Biochemist: The target is a DUF951 domain-containing protein from Chloroflexota: MLPDLQLNDRLRLRKPHPCGSYEWTVVRLGADIGLECCKCKRRVLLTRRELSRRLKAILPQGEKNGQ

The starting binder is a nanobody, numbered sequentially along its chain: QVQLQESGGGLVQAGGSLRLSCAASGTTLSINIPGWYRQAPGKERELVASIFSDGSTNYADSVKGRFTISRDNAKNTVYLQMNSLKPEDTAVYYCAVLPFRGGYYYPEEQYWGQGTQVTVSS

Predicted starting complex, target first:
Amino acid sequence: MLPDLQLNDRLRLRKPHPCGSYEWTVVRLGADIGLECCKCKRRVLLTRRELSRRLKAILPQGEKNGQ
Amino acid sequence: QVQLQESGGGLVQAGGSLRLSCAASGTTLSINIPGWYRQAPGKERELVASIFSDGSTNYADSVKGRFTISRDNAKNTVYLQMNSLKPEDTAVYYCAVLPFRGGYYYPEEQYWGQGTQVTVSS
Repeated sequence: MLPDLQLNDRLRLRKPHPCGSYEWTVVRLGADIGLECCKCKRRVLLTRRELSRRLKAILPQGEKNGQ
Repeated sequence: QVQLQESGGGLVQAGGSLRLSCAASGTTLSINIPGWYRQAPGKERELVASIFSDGSTNYADSVKGRFTISRDNAKNTVYLQMNSLKPEDTAVYYCAVLPFRGGYYYPEEQYWGQGTQVTVSS
């Protein structure tokens, strides 16, 4: 079960993006979750179930702590 | 309907070279992300190389400096030049394409070829 996500949360996934980065920023919330690769800035869309299976950690990230 | 057809695999001695090709139909490689993956027996499939629409590339650490991904947009074909091959490169190599639409790539909709065997003898 995913924790409550917020826009701009920083996530680490188990498998890398094709650019080699494991880290993502949440850029879209809804039925599906949009993530932007922190390295190449490309965006992927995952269902919440798919993200739950891929998620390794929610990373501590600077000033964007909205909850 | 997307089809990806790999070719160019085979048996080669260590230190040798092979060039893999993947011809695509039903998808546009200049827009989506083509890549090469490989799977050795008993191991998970792993990313080997990717090439993006802007020409930037990414490689697994184990193949950097030895493998080169390229594409020919006019032929809708992606290539993997494999040099200085090692026995640990032995695997089935898969062409894959990550679809792009509406500003997003869709990892769970990735298209896969049937694979081509590469065997590197010592």

How does it sit?

Structural biologist: All structures and binding effects here are computed, not measured. The binder's L47, S50, F52, N58 and L98 gather around P18 in a target loop, while its CDR3 runs along the target's R42–L46 strand to a helix carrying E50 and R54. Binder E44 and D54 form salt bridges with target K15 and R42, respectively.

Biochemist: The first trial is L98→M, in CDR3, where leucine packs against target P18. If I'm weighing an order, is predicted binding better or worse?

Structural biologist: Far better, so it becomes the best design so far. Methionine touches the same proline; its flexible, unbranched chain may fit the ring more comfortably.

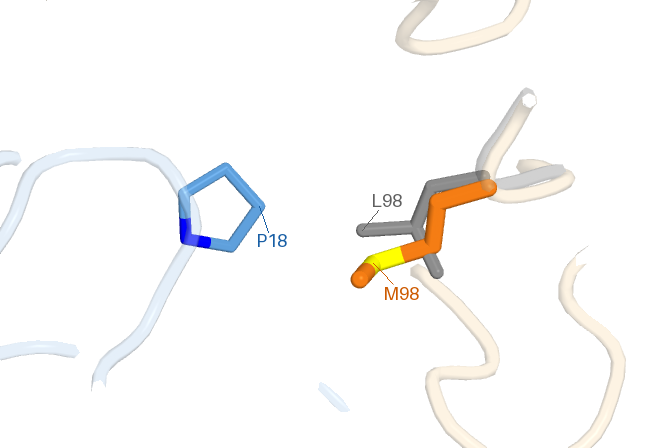
L98→M beside target P18, with the old side chain gray, the new one orange and the target blue. Dashes in these pictures mark polar contacts in a single prediction; only those that persist from model to model count as bonds in the text.

Biochemist: Binder P107 rests on target V44 and L46. Would P107→A make a poorer predicted binder?

Structural biologist: Yes, a poorer one. Alanine only grazes that surface, and neighboring E108 trades its salt bridges to target R53 and R54 for contacts with L46 and T47. Proline probably supplies both packing and rigidity.

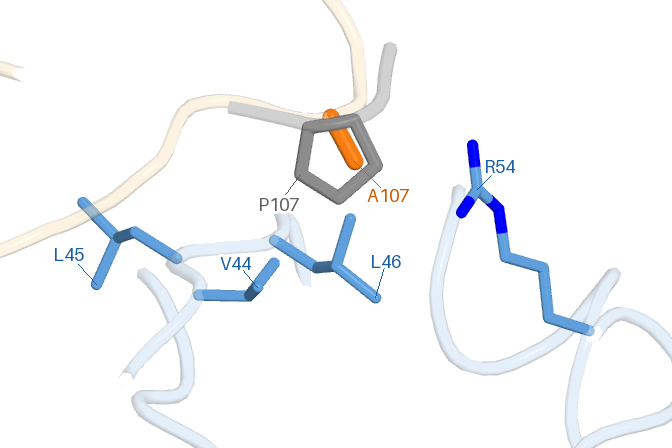
P107→A with target V44, L45, L46 and R54.

Biochemist: In CDR2, N58 hydrogen-bonds to target P18's backbone and touches P18 and C19. Does N58→D favor or disfavor the modelled complex?

Structural biologist: It strongly disfavors it, and no reliable pose emerges. Aspartate lacks the amide hydrogen that asparagine probably donates to a backbone carbonyl.

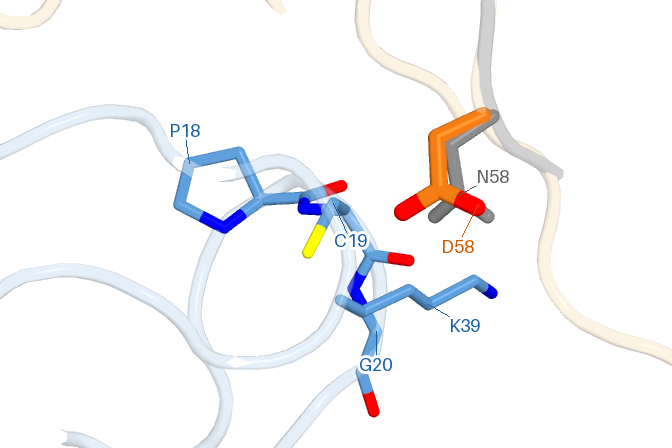
N58→D laid onto the earlier pose, near target P18, C19, G20 and K39.

Biochemist: And replacing that asparagine through N58→E: better or worse in prediction?

Structural biologist: Far worse, with the placement again uncertain. Extra reach presumably cannot substitute for a hydrogen-bond donor.

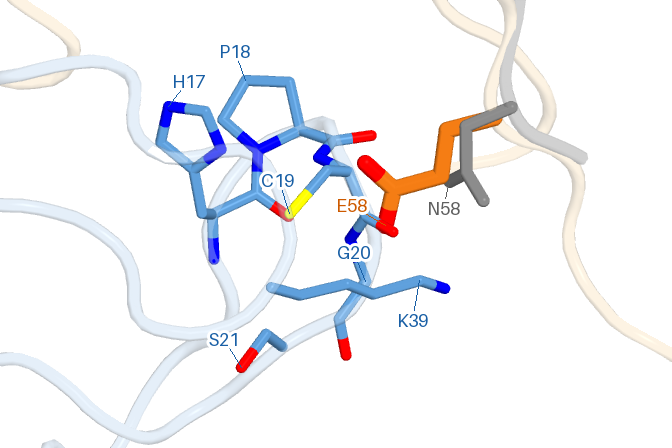
N58→E laid onto the earlier pose, near target H17–S21 and K39.

Biochemist: Binder Y105 lies against target R42 and pairs its backbone with R43 and L45. Suppose Y105→S were present: would predicted binding suffer?

Structural biologist: Yes, severely, and no convincing complex forms. Serine keeps the backbone groups, so the side chain apparently matters too.

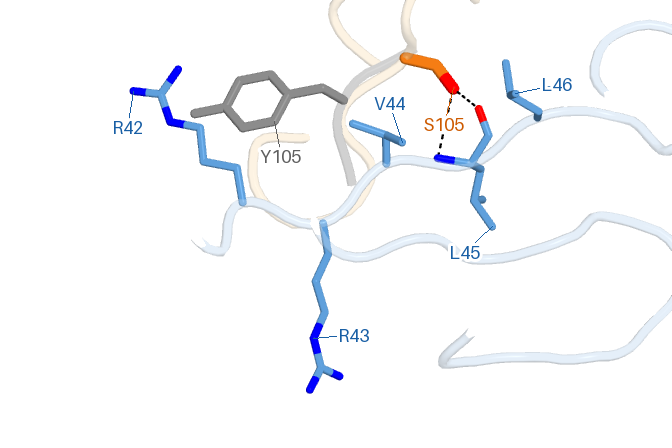
Y105→S along target R42–L46.

Biochemist: Back at the proline covering target V44 and L46, is the modelled complex favored by P107→D?

Structural biologist: Disfavored. Aspartate gains a salt bridge with target R54, but the packing disappears and binder E108 shifts as it did with alanine. The charge pair seemingly cannot replace the ring.

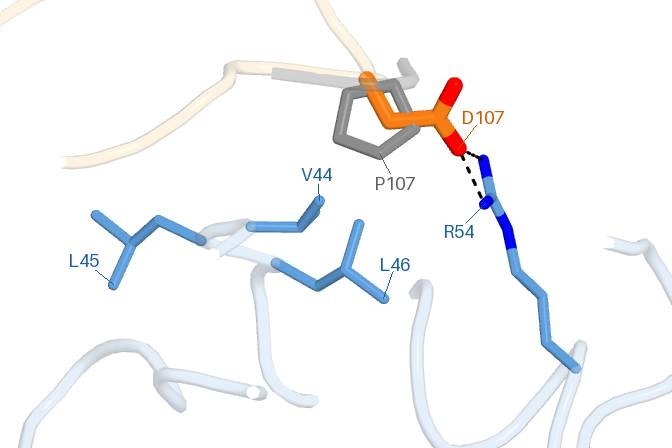
P107→D with target V44, L45, L46 and R54.

Biochemist: Binder E108 bridges to target R53 and R54 but sits against the like-charged E50. Is E108→W expected to bind better or worse?

Structural biologist: Far worse. Tryptophan packs against target L46 and E50 and gives up the salt bridges; it may be too bulky beside the helix.

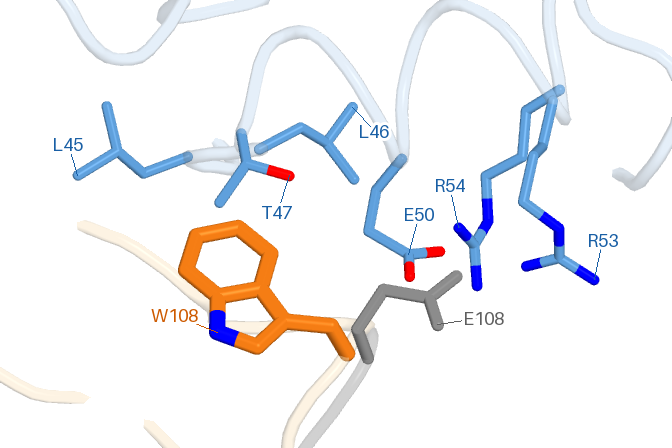
E108→W near target L46, E50, R53 and R54.

Biochemist: In CDR2, F52 contacts target H17, P18, C19 and R42. Would F52→Y weaken predicted binding?

Structural biologist: Yes, greatly. Tyrosine keeps only R42, binder S50 and M98 lose their hold on P18, and E108 shifts. The added hydroxyl probably doesn't fit against the loop.

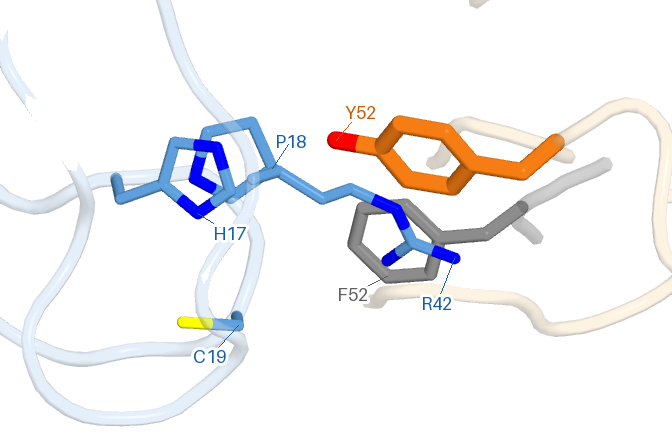
F52→Y with target H17, P18, C19 and R42.

Biochemist: Does swapping that ring through F52→I favor the computed complex?

Structural biologist: It disfavors it. Isoleucine also touches only R42, suggesting that hydrophobicity without phenylalanine's shape is insufficient.

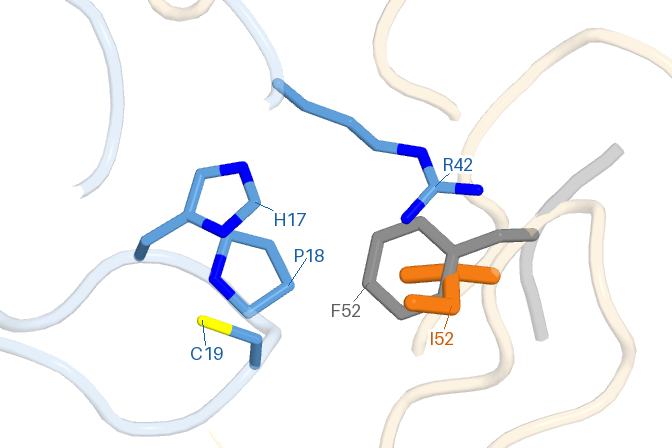
F52→I with target H17, P18, C19 and R42.

Biochemist: In the best design so far, CDR2's S56 hydrogen-bonds to target R42. Should I expect better or worse binding from S56→R?

Structural biologist: Worse; predicted binding drops. The new arginine finds no lasting contact, perhaps because R42 repels it.

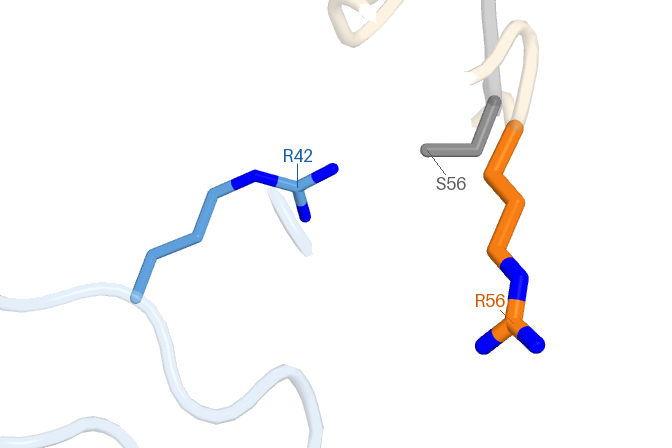
S56→R near target R42.

Biochemist: Binder S50 hydrogen-bonds to target P18's backbone. Would S50→D be a poorer binder in the model?

Structural biologist: Yes, much poorer, with no dependable pose. As at position 58, an acid probably faces a carbonyl that needs a donor.

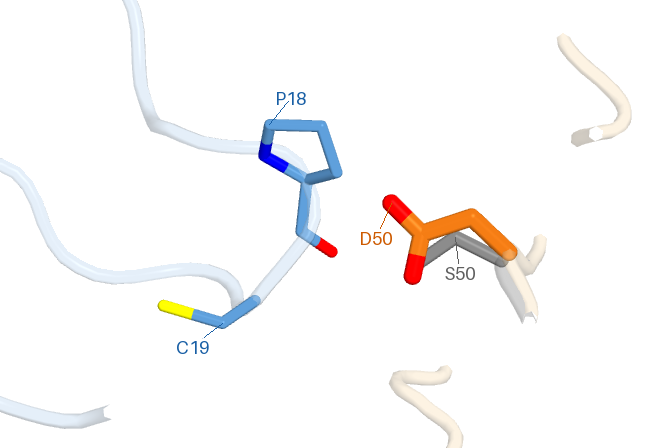
S50→D laid onto the earlier pose, near target P18 and C19.

Biochemist: In CDR3, Y104 lies across target R43, V44 and L45. Is predicted complex formation favored by Y104→I?

Structural biologist: Strongly disfavored, and the binder's position becomes uncertain. A branched chain likely cannot cover the strand as a flat ring does.

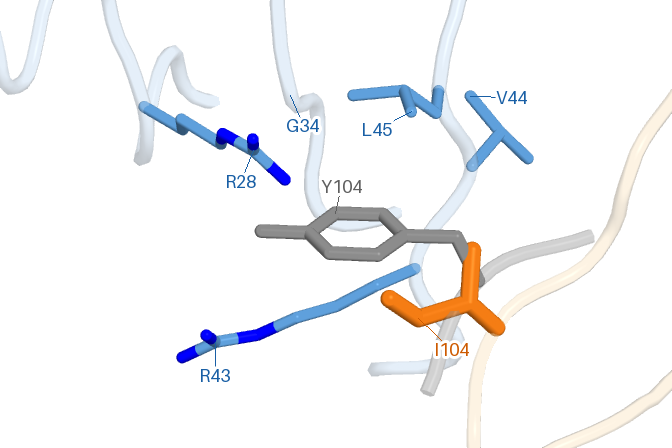
Y104→I with target R28, G34 and R43–L45.

Biochemist: Next is Y105→E, replacing the tyrosine against target R42. Better or worse predicted binding?

Structural biologist: Better, and this is now the best design so far. Glutamate keeps the backbone pairing, hydrogen-bonds to target H17 and packs against H17, R42 and V44. Its reach and negative charge plausibly suit this basic neighborhood.

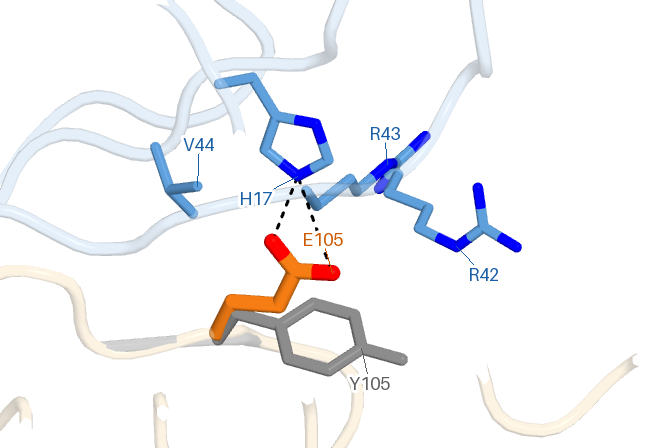
Y105→E with target H17 and R42–V44.

Biochemist: With E105 present, F52 still touches target H17, P18, C19 and R42. Would F52→I lower predicted binding here?

Structural biologist: Yes. Again only its R42 contact survives, and R42 switches its salt bridge from binder D54 to E105. The loop still seems to need the ring.

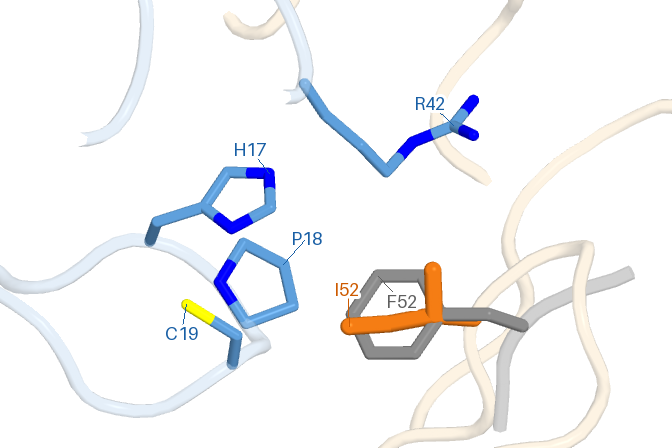
F52→I in the E105 design, with target H17, P18, C19 and R42.

Biochemist: Does Y104→N, replacing the ring over target R43–L45, favor the modelled complex?

Structural biologist: It heavily disfavors it, leaving no trustworthy pose. With both hydrophobic and polar replacements losing, broad aromatic coverage looks important.

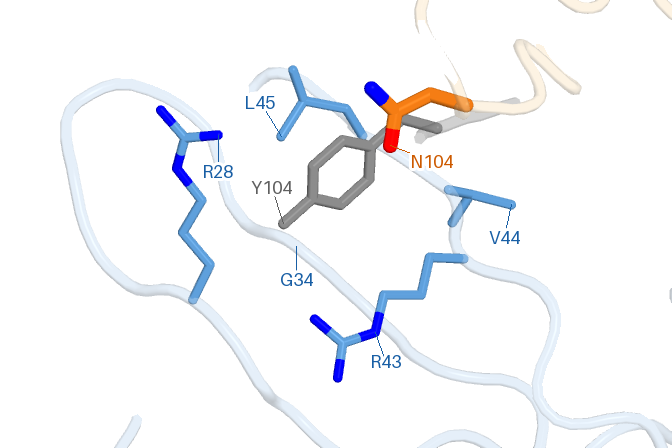
Y104→N with target R28, G34 and R43–L45.

Biochemist: Binder E105 hydrogen-bonds to target H17 and touches R42 and V44. Is E105→Q predicted to be better or worse?

Structural biologist: Worse. Glutamine retains the backbone pairing and V44 but loses H17 and R42. The shapes are so similar that charge is the likely difference.

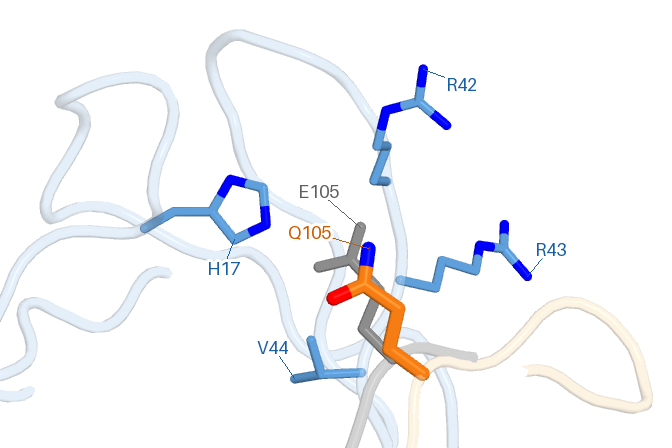
E105→Q with target H17 and R42–V44.

Biochemist: Suppose E108→G removed the side chain lying by target E50 and bridging to R53 and R54. A poorer predicted binder?

Structural biologist: No, a better one, and it becomes the best design so far. Glycine hardly touches the helix, while in the framework, E44 bridges to target K15, R45's backbone hydrogen-bonds to K15, and L47 reaches P16. Removing bulk and repulsion from E50 may let the binder settle, whereas tryptophan removed the charge but added bulk.

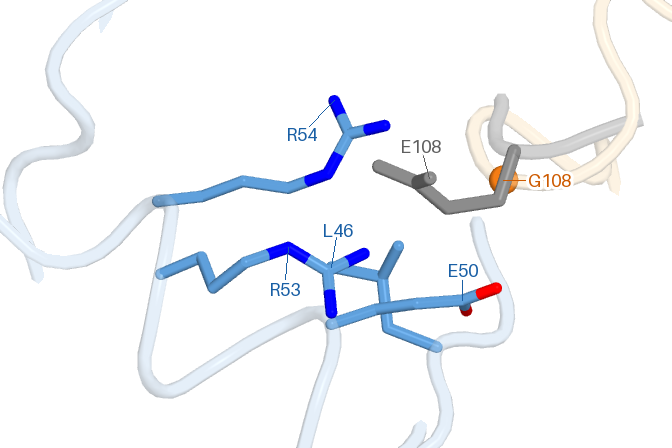
E108→G near target L46, E50, R53 and R54.

Biochemist: In CDR3, G103 just brushes target R43. Is the computed complex favored or disfavored by G103→N?

Structural biologist: Neither; it's about the same, so glycine stays. Asparagine makes equally little contact, suggesting a peripheral position.

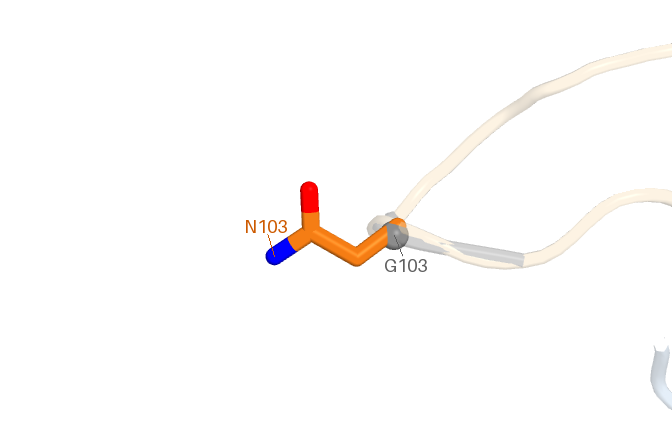
G103→N, with no target residue close enough to draw.

Biochemist: Would E105→L, replacing the glutamate against target H17, R42 and V44, give better or worse predicted binding?

Structural biologist: Far worse, with no credible pose. Leucine, like serine, probably lacks the reach and polar chemistry this site prefers, and it cannot mimic tyrosine's flat ring.

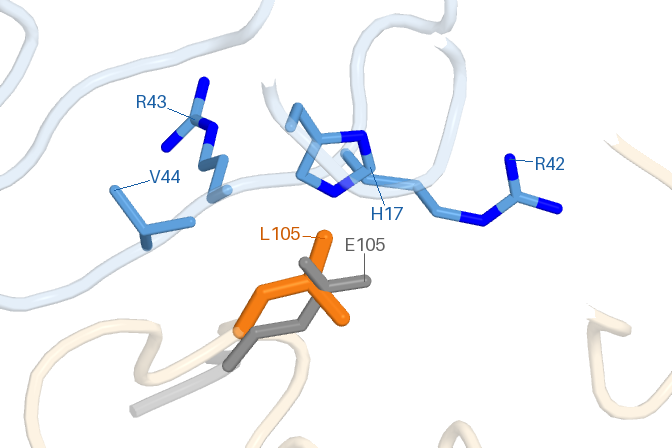
E105→L laid onto the earlier pose, near target H17 and R42–V44.

Biochemist: Which design is best overall?

Structural biologist: L98→M + Y105→E + E108→G, predicted to bind far better than the start, with a confidently modelled interface: QVQLQESGGGLVQAGGSLRLSCAASGTTLSINIPGWYRQAPGKERELVASIFSDGSTNYADSVKGRFTISRDNAKNTVYLQMNSLKPEDTAVYYCAVMPFRGGYEYPGEQYWGQGTQVTVSS

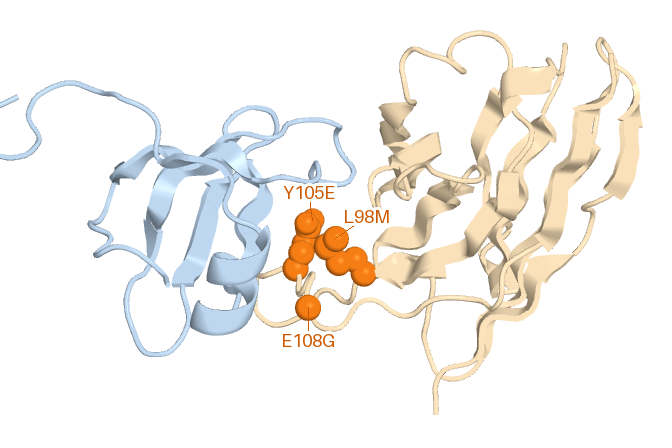
The final complex, with the target pale blue, the binder pale orange and the changed side chains as orange spheres.

Biochemist: So what does this target want from a binder?

Structural biologist: Around the target's P18 loop, the predictions favor close nonpolar packing from binder M98 and F52, with neutral hydrogen-bond donors at 50 and 58. Along the target's strand, they favor backbone pairing, tyrosine at binder 104, glutamate at 105 reaching target H17, and proline at 107 over V44 and L46. Beside the helix, they favor glycine at 108, even at the cost of salt bridges.

They argue against acids at binder 50, 58 or 107, arginine at 56, tryptophan at 108, serine, leucine or glutamine at 105, and the tested replacements for the rings at 52, 104 and 107.